User: How can an antibody grip a surface where acidic side chains, which are costly to take out of water, sit beside exposed hydrophobic ones? The target is a 2Fe-2S ferredoxin from Roseobacteraceae.

Target: MPLIKFVEADGKETEAEVSVGGTVMQAAIDVGVAGIIAECGGSCACGTCHCYIDAPWREKLTPARDNEVGMLEFVIDPATESRLSCQLTVDESMDGMIVRVPDTQT

Starting antibody Fv: VH: QITLKESGPTLVKPTQTLTLTCTFSGFSLSDDMIRISWIRQPPGKALEWLASIYSEKLKANNPSLKSRLTVTKDTSKNQVVLTMTNMDPVDTATYYCARKELDEDQYIPDHIWGQGTLVTVSS VL: DIQMTQSPSSLSTSVGDRVTITCRASTDIYYYAAWYQQKPGKAPKLLIYAADNLESGVASRFSGSGSGTDFTFTISSLQPEDVATYFCQQETVAPRTFGQGTKLEIK

Expert: It has to accommodate both chemistries, since target D66 and E73 share a helical stretch with V69, M71 and F74. Numbering is sequential along each chain, not by an antibody scheme. All structures and outcomes here are modelled, plausible but unconfirmed by measurement.

User: What comes of heavy-chain A60V and L102E with light-chain Y30N?

Expert: This variant is predicted to bind worse. Originally, heavy-chain A60 touches target E73 and F74, heavy-chain L102 grazes D66, and light-chain Y30 meets P63. The variant cannot be placed reliably, so its contacts offer no explanation. The start remains the template, the best design so far.

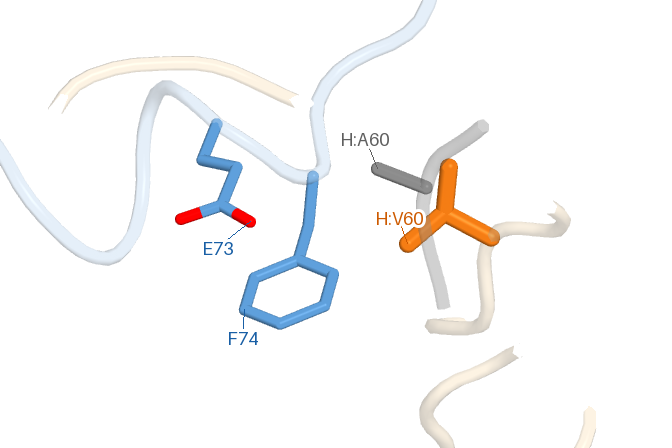
Heavy-chain A60V beside target E73 and F74, with the old side chain gray, the new one orange and target residues blue. Each close-up shows one of several predicted models, with close polar atoms joined by dashes; the discussion ignores those that don't recur across predictions.

User: And heavy-chain Y54L alone?

Expert: Computed binding goes up sharply. This CDR-H2 tyrosine rests against target F74, while leucine reaches both F74 and M71. A smaller, flexible side chain may fit that hydrophobic patch better. This becomes the template.

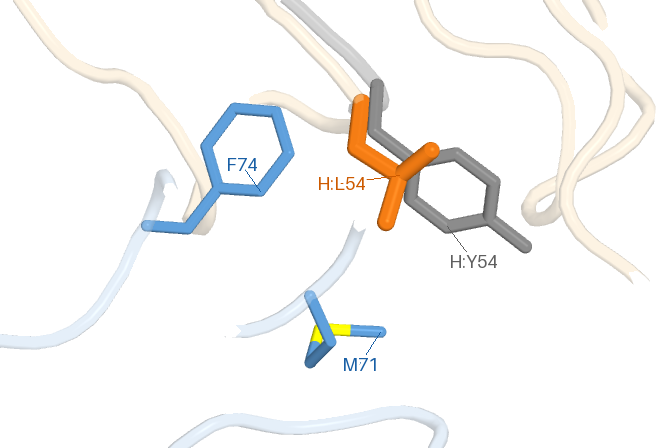
Heavy-chain Y54L with target M71 and F74.

User: What about heavy-chain R35H and I53L with light-chain V93L?

Expert: The step is predicted to diminish binding. Heavy-chain position 35 trades its salt bridge to target E73 for a hydrogen bond, while 53 stays peripheral. Light-chain L93 adds target T80, and heavy-chain K100 pairs with E73, so the contacts leave the decline unexplained.

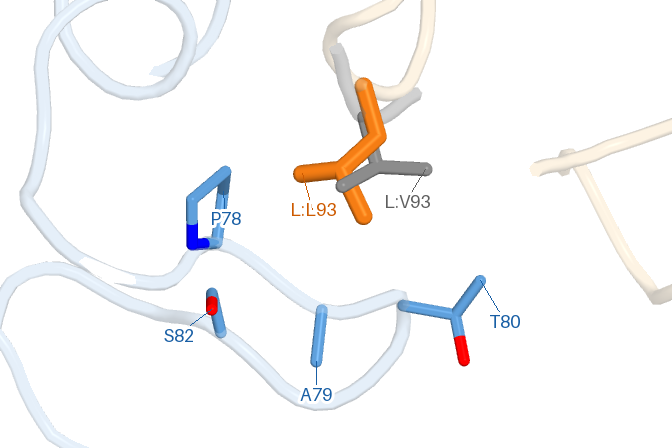
Light-chain V93L near target P78, A79 and T80.

User: Suppose the replacements are heavy-chain R35V, Q106P and Y107G?

Expert: They are predicted to be damaging. Valine keeps target F74 but gives up the E73 salt bridge, and the two CDR-H3 positions lose touch with target D66 and V69. Uncompensated contact losses or an altered loop shape could be responsible.

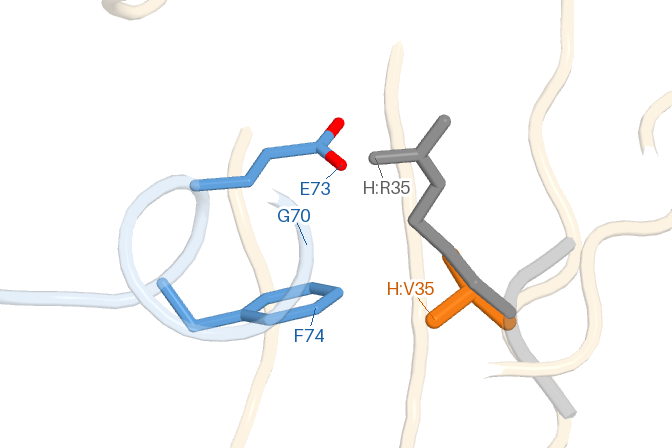
Heavy-chain R35V with target G70, E73 and F74.

User: And heavy-chain R35V and K100R with light-chain T92F?

Expert: This combination is predicted to bind better and becomes the template. Heavy-chain V35 stays against target F74, while heavy-chain R100 takes over the salt bridge to E73. Light-chain F92 reaches target V69, where threonine had no stable contact. Replacing the lost polar partner while adding hydrophobic contact may explain the gain.

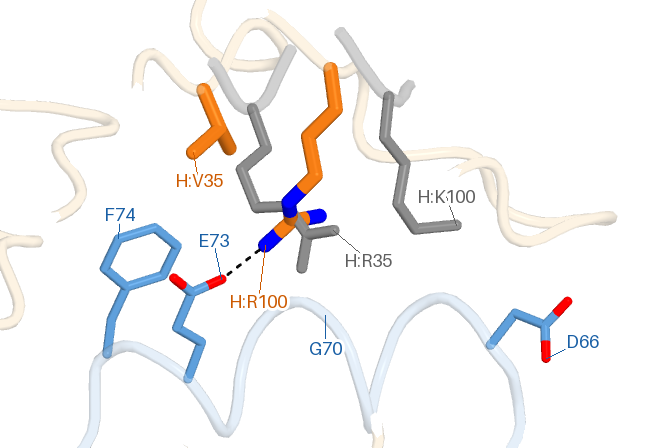
Heavy-chain R35V and K100R near target D66, E73 and F74.

User: How do heavy-chain L58V and Q106N with light-chain A94L fare?

Expert: Computed binding goes down steeply, and no dependable bound arrangement emerges. In the template, heavy-chain L58 nestles against target C46, M71 and F74, heavy-chain Q106 skims D66, and light-chain A94 abuts E73. Crowding beside that glutamate is one possible cause.

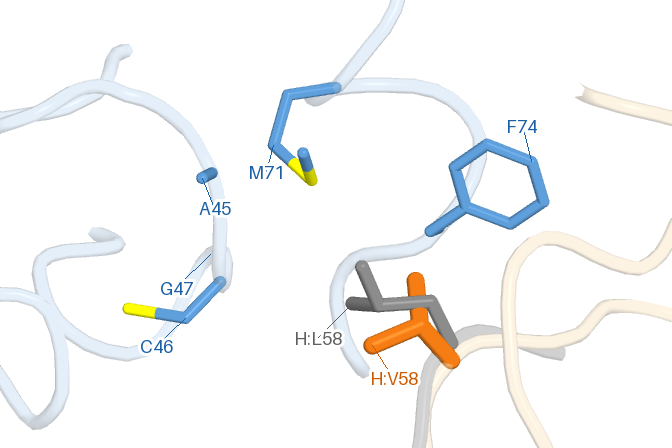
Heavy-chain L58V beside target C46, M71 and F74.

User: What follows from heavy-chain A60V and L102F with light-chain Y32P?

Expert: The variant is predicted to bind worse. Heavy-chain V60 keeps alanine's partners, and heavy-chain F102 extends from target G70 to N67 and M71. However, light-chain P32 loses tyrosine's hydrogen bond to target D66 and contact with V69, and light-chain Y31 also releases D66. Those losses probably outweigh the gains.

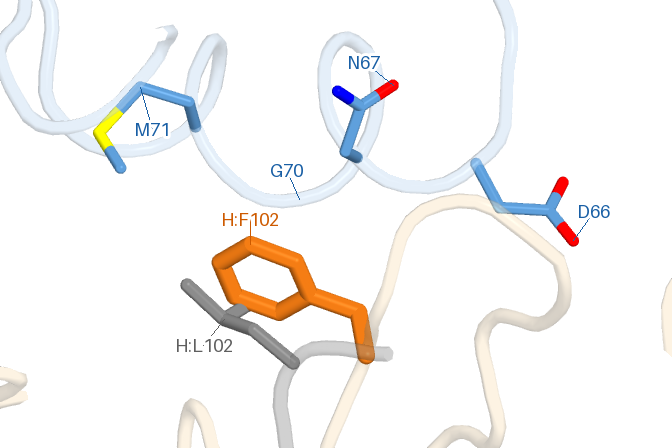
Heavy-chain L102F with target N67, G70 and M71.

User: And light-chain Y31F, Y32G and F92L?

Expert: Together they are predicted to diminish binding. Both CDR-L1 hydrogen bonds to target D66 disappear, and light-chain positions 32 and 92 let go of V69. New hydrogen bonds from that loop to target R58 apparently do not compensate.

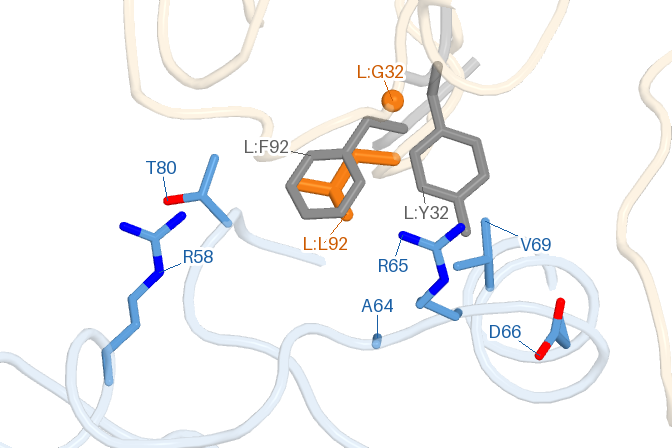
Light-chain Y32G and F92L near target R58, D66, V69 and T80.

User: What about heavy-chain K57D and R100G with light-chain E91Y?

Expert: This step is predicted to be advantageous, and all three replacements enter the template. Heavy-chain position 57 loses a faint contact with target E39, and light-chain position 91 still only brushes V69. Glycine removes the salt bridge to target E73, but heavy-chain Y107 now hydrogen-bonds to E73 and touches V69. Glycine may make room for that tyrosine, and removing a light-chain glutamate near an acidic surface may also help.

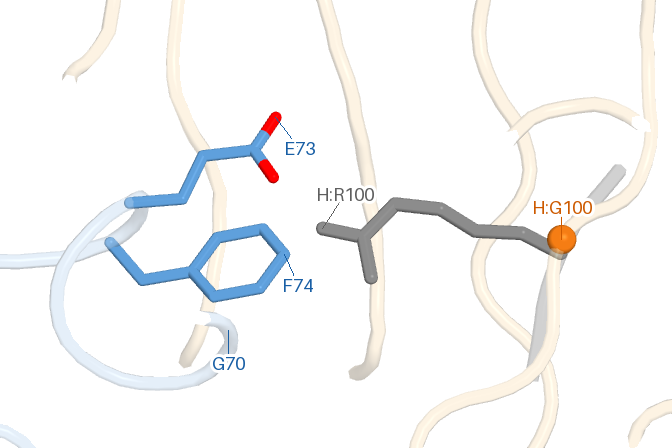
Heavy-chain R100G beside target G70, E73 and F74.

User: What happens with heavy-chain L102F plus light-chain A94G and R96S?

Expert: The result is predicted to bind far worse. Heavy-chain F102 keeps leucine's partners, but light-chain G94 no longer sits against target E73, and light-chain S96 loses arginine's salt bridge to it. Leaving that carboxylate without its countercharge is a likely cost, though the step does not isolate it.

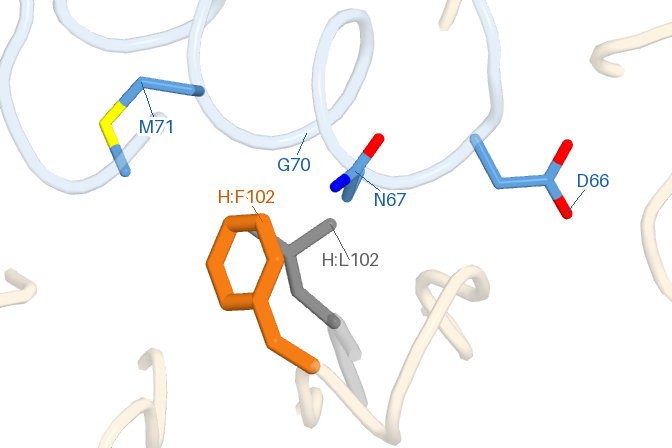
Heavy-chain L102F near target D66, N67, G70 and M71.

User: And heavy-chain Q106H by itself?

Expert: It is predicted to be tolerated, with binding about level, so the template stands. Either side chain only grazes target D66. Heavy-chain Y107 loses its backbone hydrogen bond to D66, apparently at little cost.

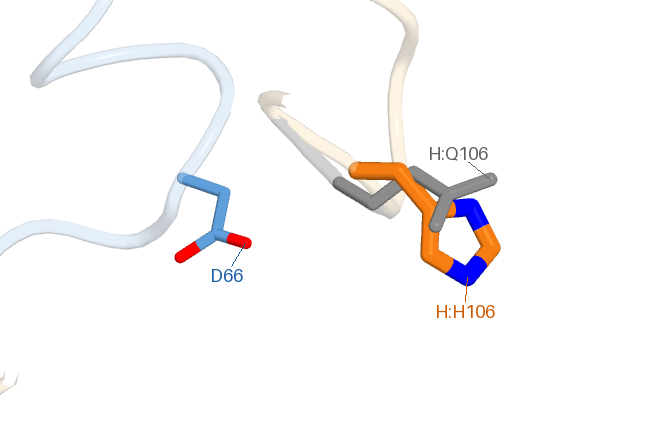
Heavy-chain Q106H beside target D66.

User: How about heavy-chain L58V and D103N with light-chain Y32F?

Expert: Computed binding is essentially unchanged, and the template stays. Heavy-chain V58 keeps target F74 but loses C46 and M71, while heavy-chain position 103 remains marginal. Light-chain F32 loses the hydrogen bond to target D66 yet still lies against D66 and V69, suggesting that the ring matters more than its hydroxyl.

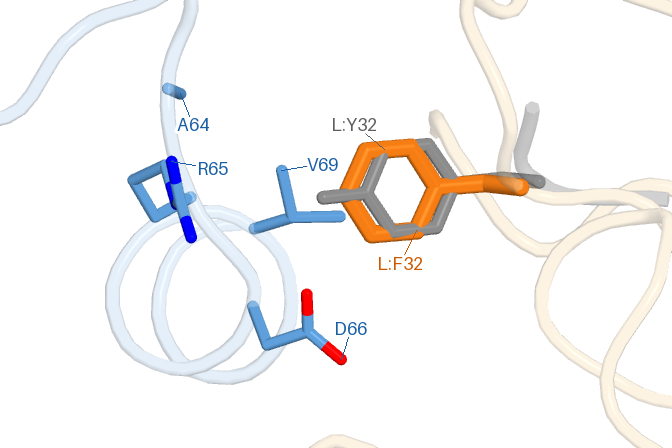
Light-chain Y32F with target D66 and V69.

User: What do heavy-chain Y107F and light-chain Y32V and R96E do?

Expert: They are predicted to be damaging. Heavy-chain F107 loses tyrosine's hydrogen bonds and retains only target G70, while light-chain V32 keeps V69 but loses D66. Light-chain E96 puts a negative charge beside target E73 in place of a salt bridge, which is presumably repulsive.

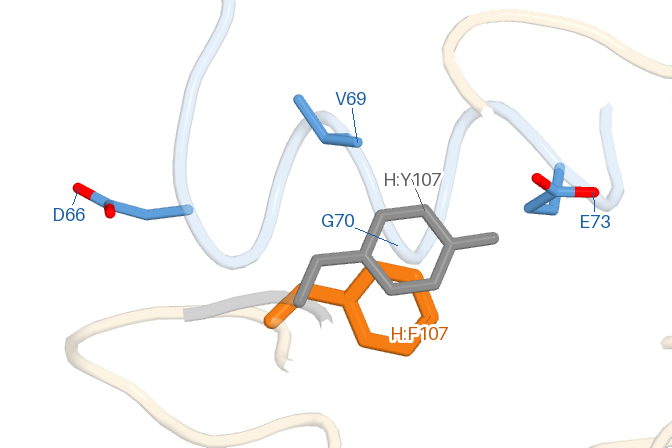
Heavy-chain Y107F near target D66, V69, G70 and E73.

User: And heavy-chain K59G and L102Y with light-chain F92L?

Expert: Computed binding goes down a long way. Heavy-chain Y102 keeps target N67 and G70 but loses M71, and light-chain L92 keeps V69 but loses T80. Heavy-chain position 59 hardly meets the target either way. Glycine might loosen CDR-H2, but these modest contact changes do not explain so large a drop.

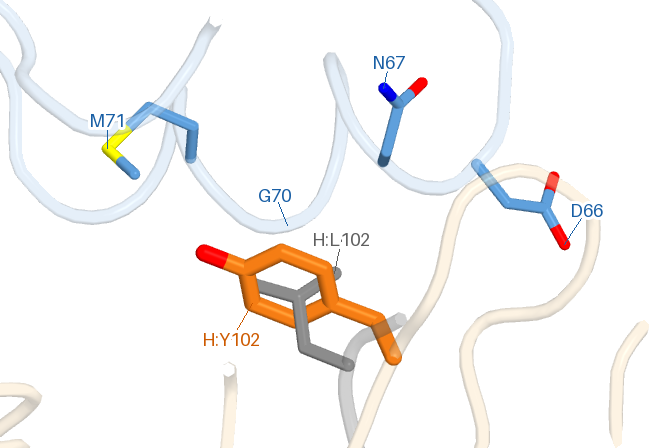
Heavy-chain L102Y beside target N67, G70 and M71.

User: What does light-chain V93F do alone?

Expert: It is predicted to diminish binding. Valine fits against target P78, A79 and T80, whereas phenylalanine misses T80. Target E73 also loses its hydrogen bond from heavy-chain S52 and its contact with light-chain A94, suggesting that the bulky ring shifts the interface.

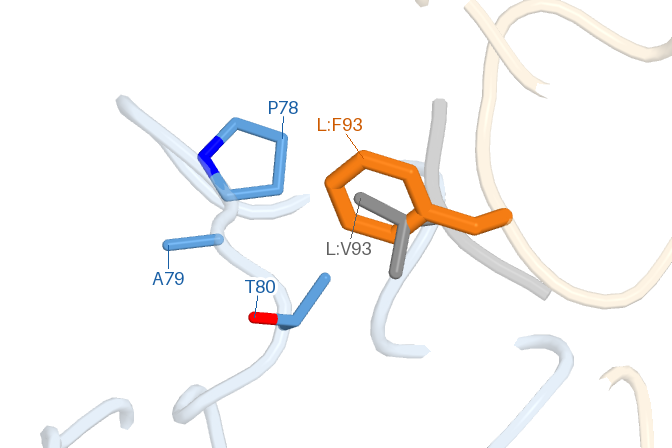
Light-chain V93F with target P78, A79 and T80.

User: And heavy-chain I53V, L54E and Y107W?

Expert: These are predicted to be tolerated, without a gain, so the template is kept. Heavy-chain position 53 stays peripheral, and heavy-chain E54 touches target F74 as leucine does, perhaps through its methylene groups. Heavy-chain W107 still covers target D66, V69 and G70, which may offset losing tyrosine's hydrogen bonds.

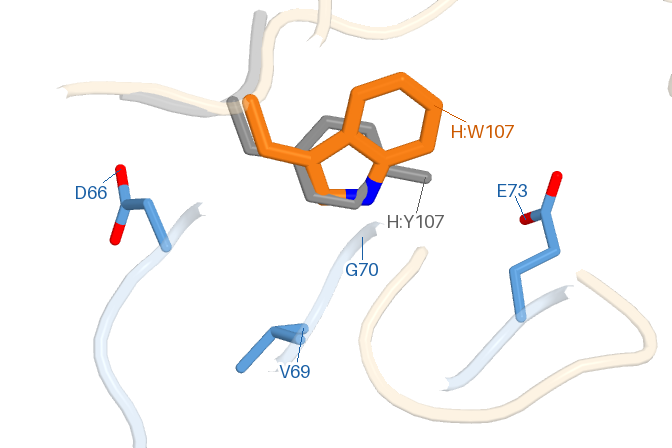
Heavy-chain Y107W beside target D66, V69, G70 and E73.

User: Which design comes out best overall?

Expert: The one carrying heavy-chain R35V, Y54L, K57D and K100G with light-chain E91Y and T92F. It is predicted to bind far better than the start, with a confidently modelled interface.

Its sequence: VH: QITLKESGPTLVKPTQTLTLTCTFSGFSLSDDMIVISWIRQPPGKALEWLASILSEDLKANNPSLKSRLTVTKDTSKNQVVLTMTNMDPVDTATYYCARGELDEDQYIPDHIWGQGTLVTVSS VL: DIQMTQSPSSLSTSVGDRVTITCRASTDIYYYAAWYQQKPGKAPKLLIYAADNLESGVASRFSGSGSGTDFTFTISSLQPEDVATYFCQQYFVAPRTFGQGTKLEIK

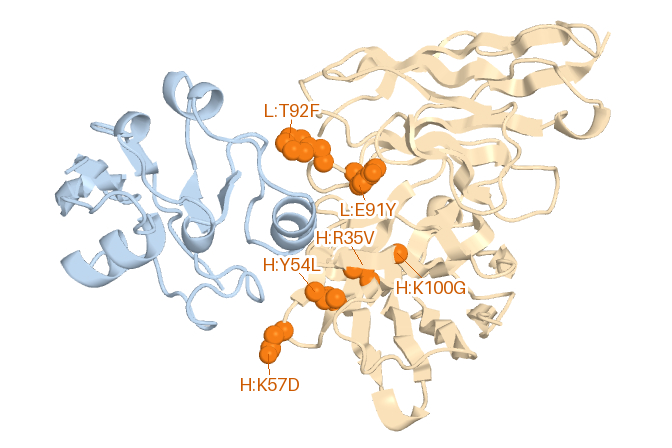
The whole final complex, with the target pale blue, the binder pale orange and side chains that differ from the start as orange spheres.

User: So what does this target want from a binder?

Expert: The predictions favor polar partners for its acids, surrounded by well-fitting hydrophobic groups. Target E73 takes a salt bridge from light-chain R96 and hydrogen bonds from heavy-chain S52 and Y107, with small light-chain A94 alongside. Around target D66 and V69, they favor aromatic rings at light-chain 31, 32 and 92 and heavy-chain 107.

Target F74 suits compact neighbors at heavy-chain 35, 54, 58 and 60, and leucine over tyrosine at 54 is the clearest single gain. Heavy-chain L102 covers target N67, G70 and M71, while light-chain V93 fits the P78 to T80 loop.

The predictions argue against a bulky ring at light-chain 93. Less certainly, because those replacements come in groups, they also disfavor removing the positive charge at light-chain 96 or the rings at light-chain 32 and 92 and heavy-chain 107.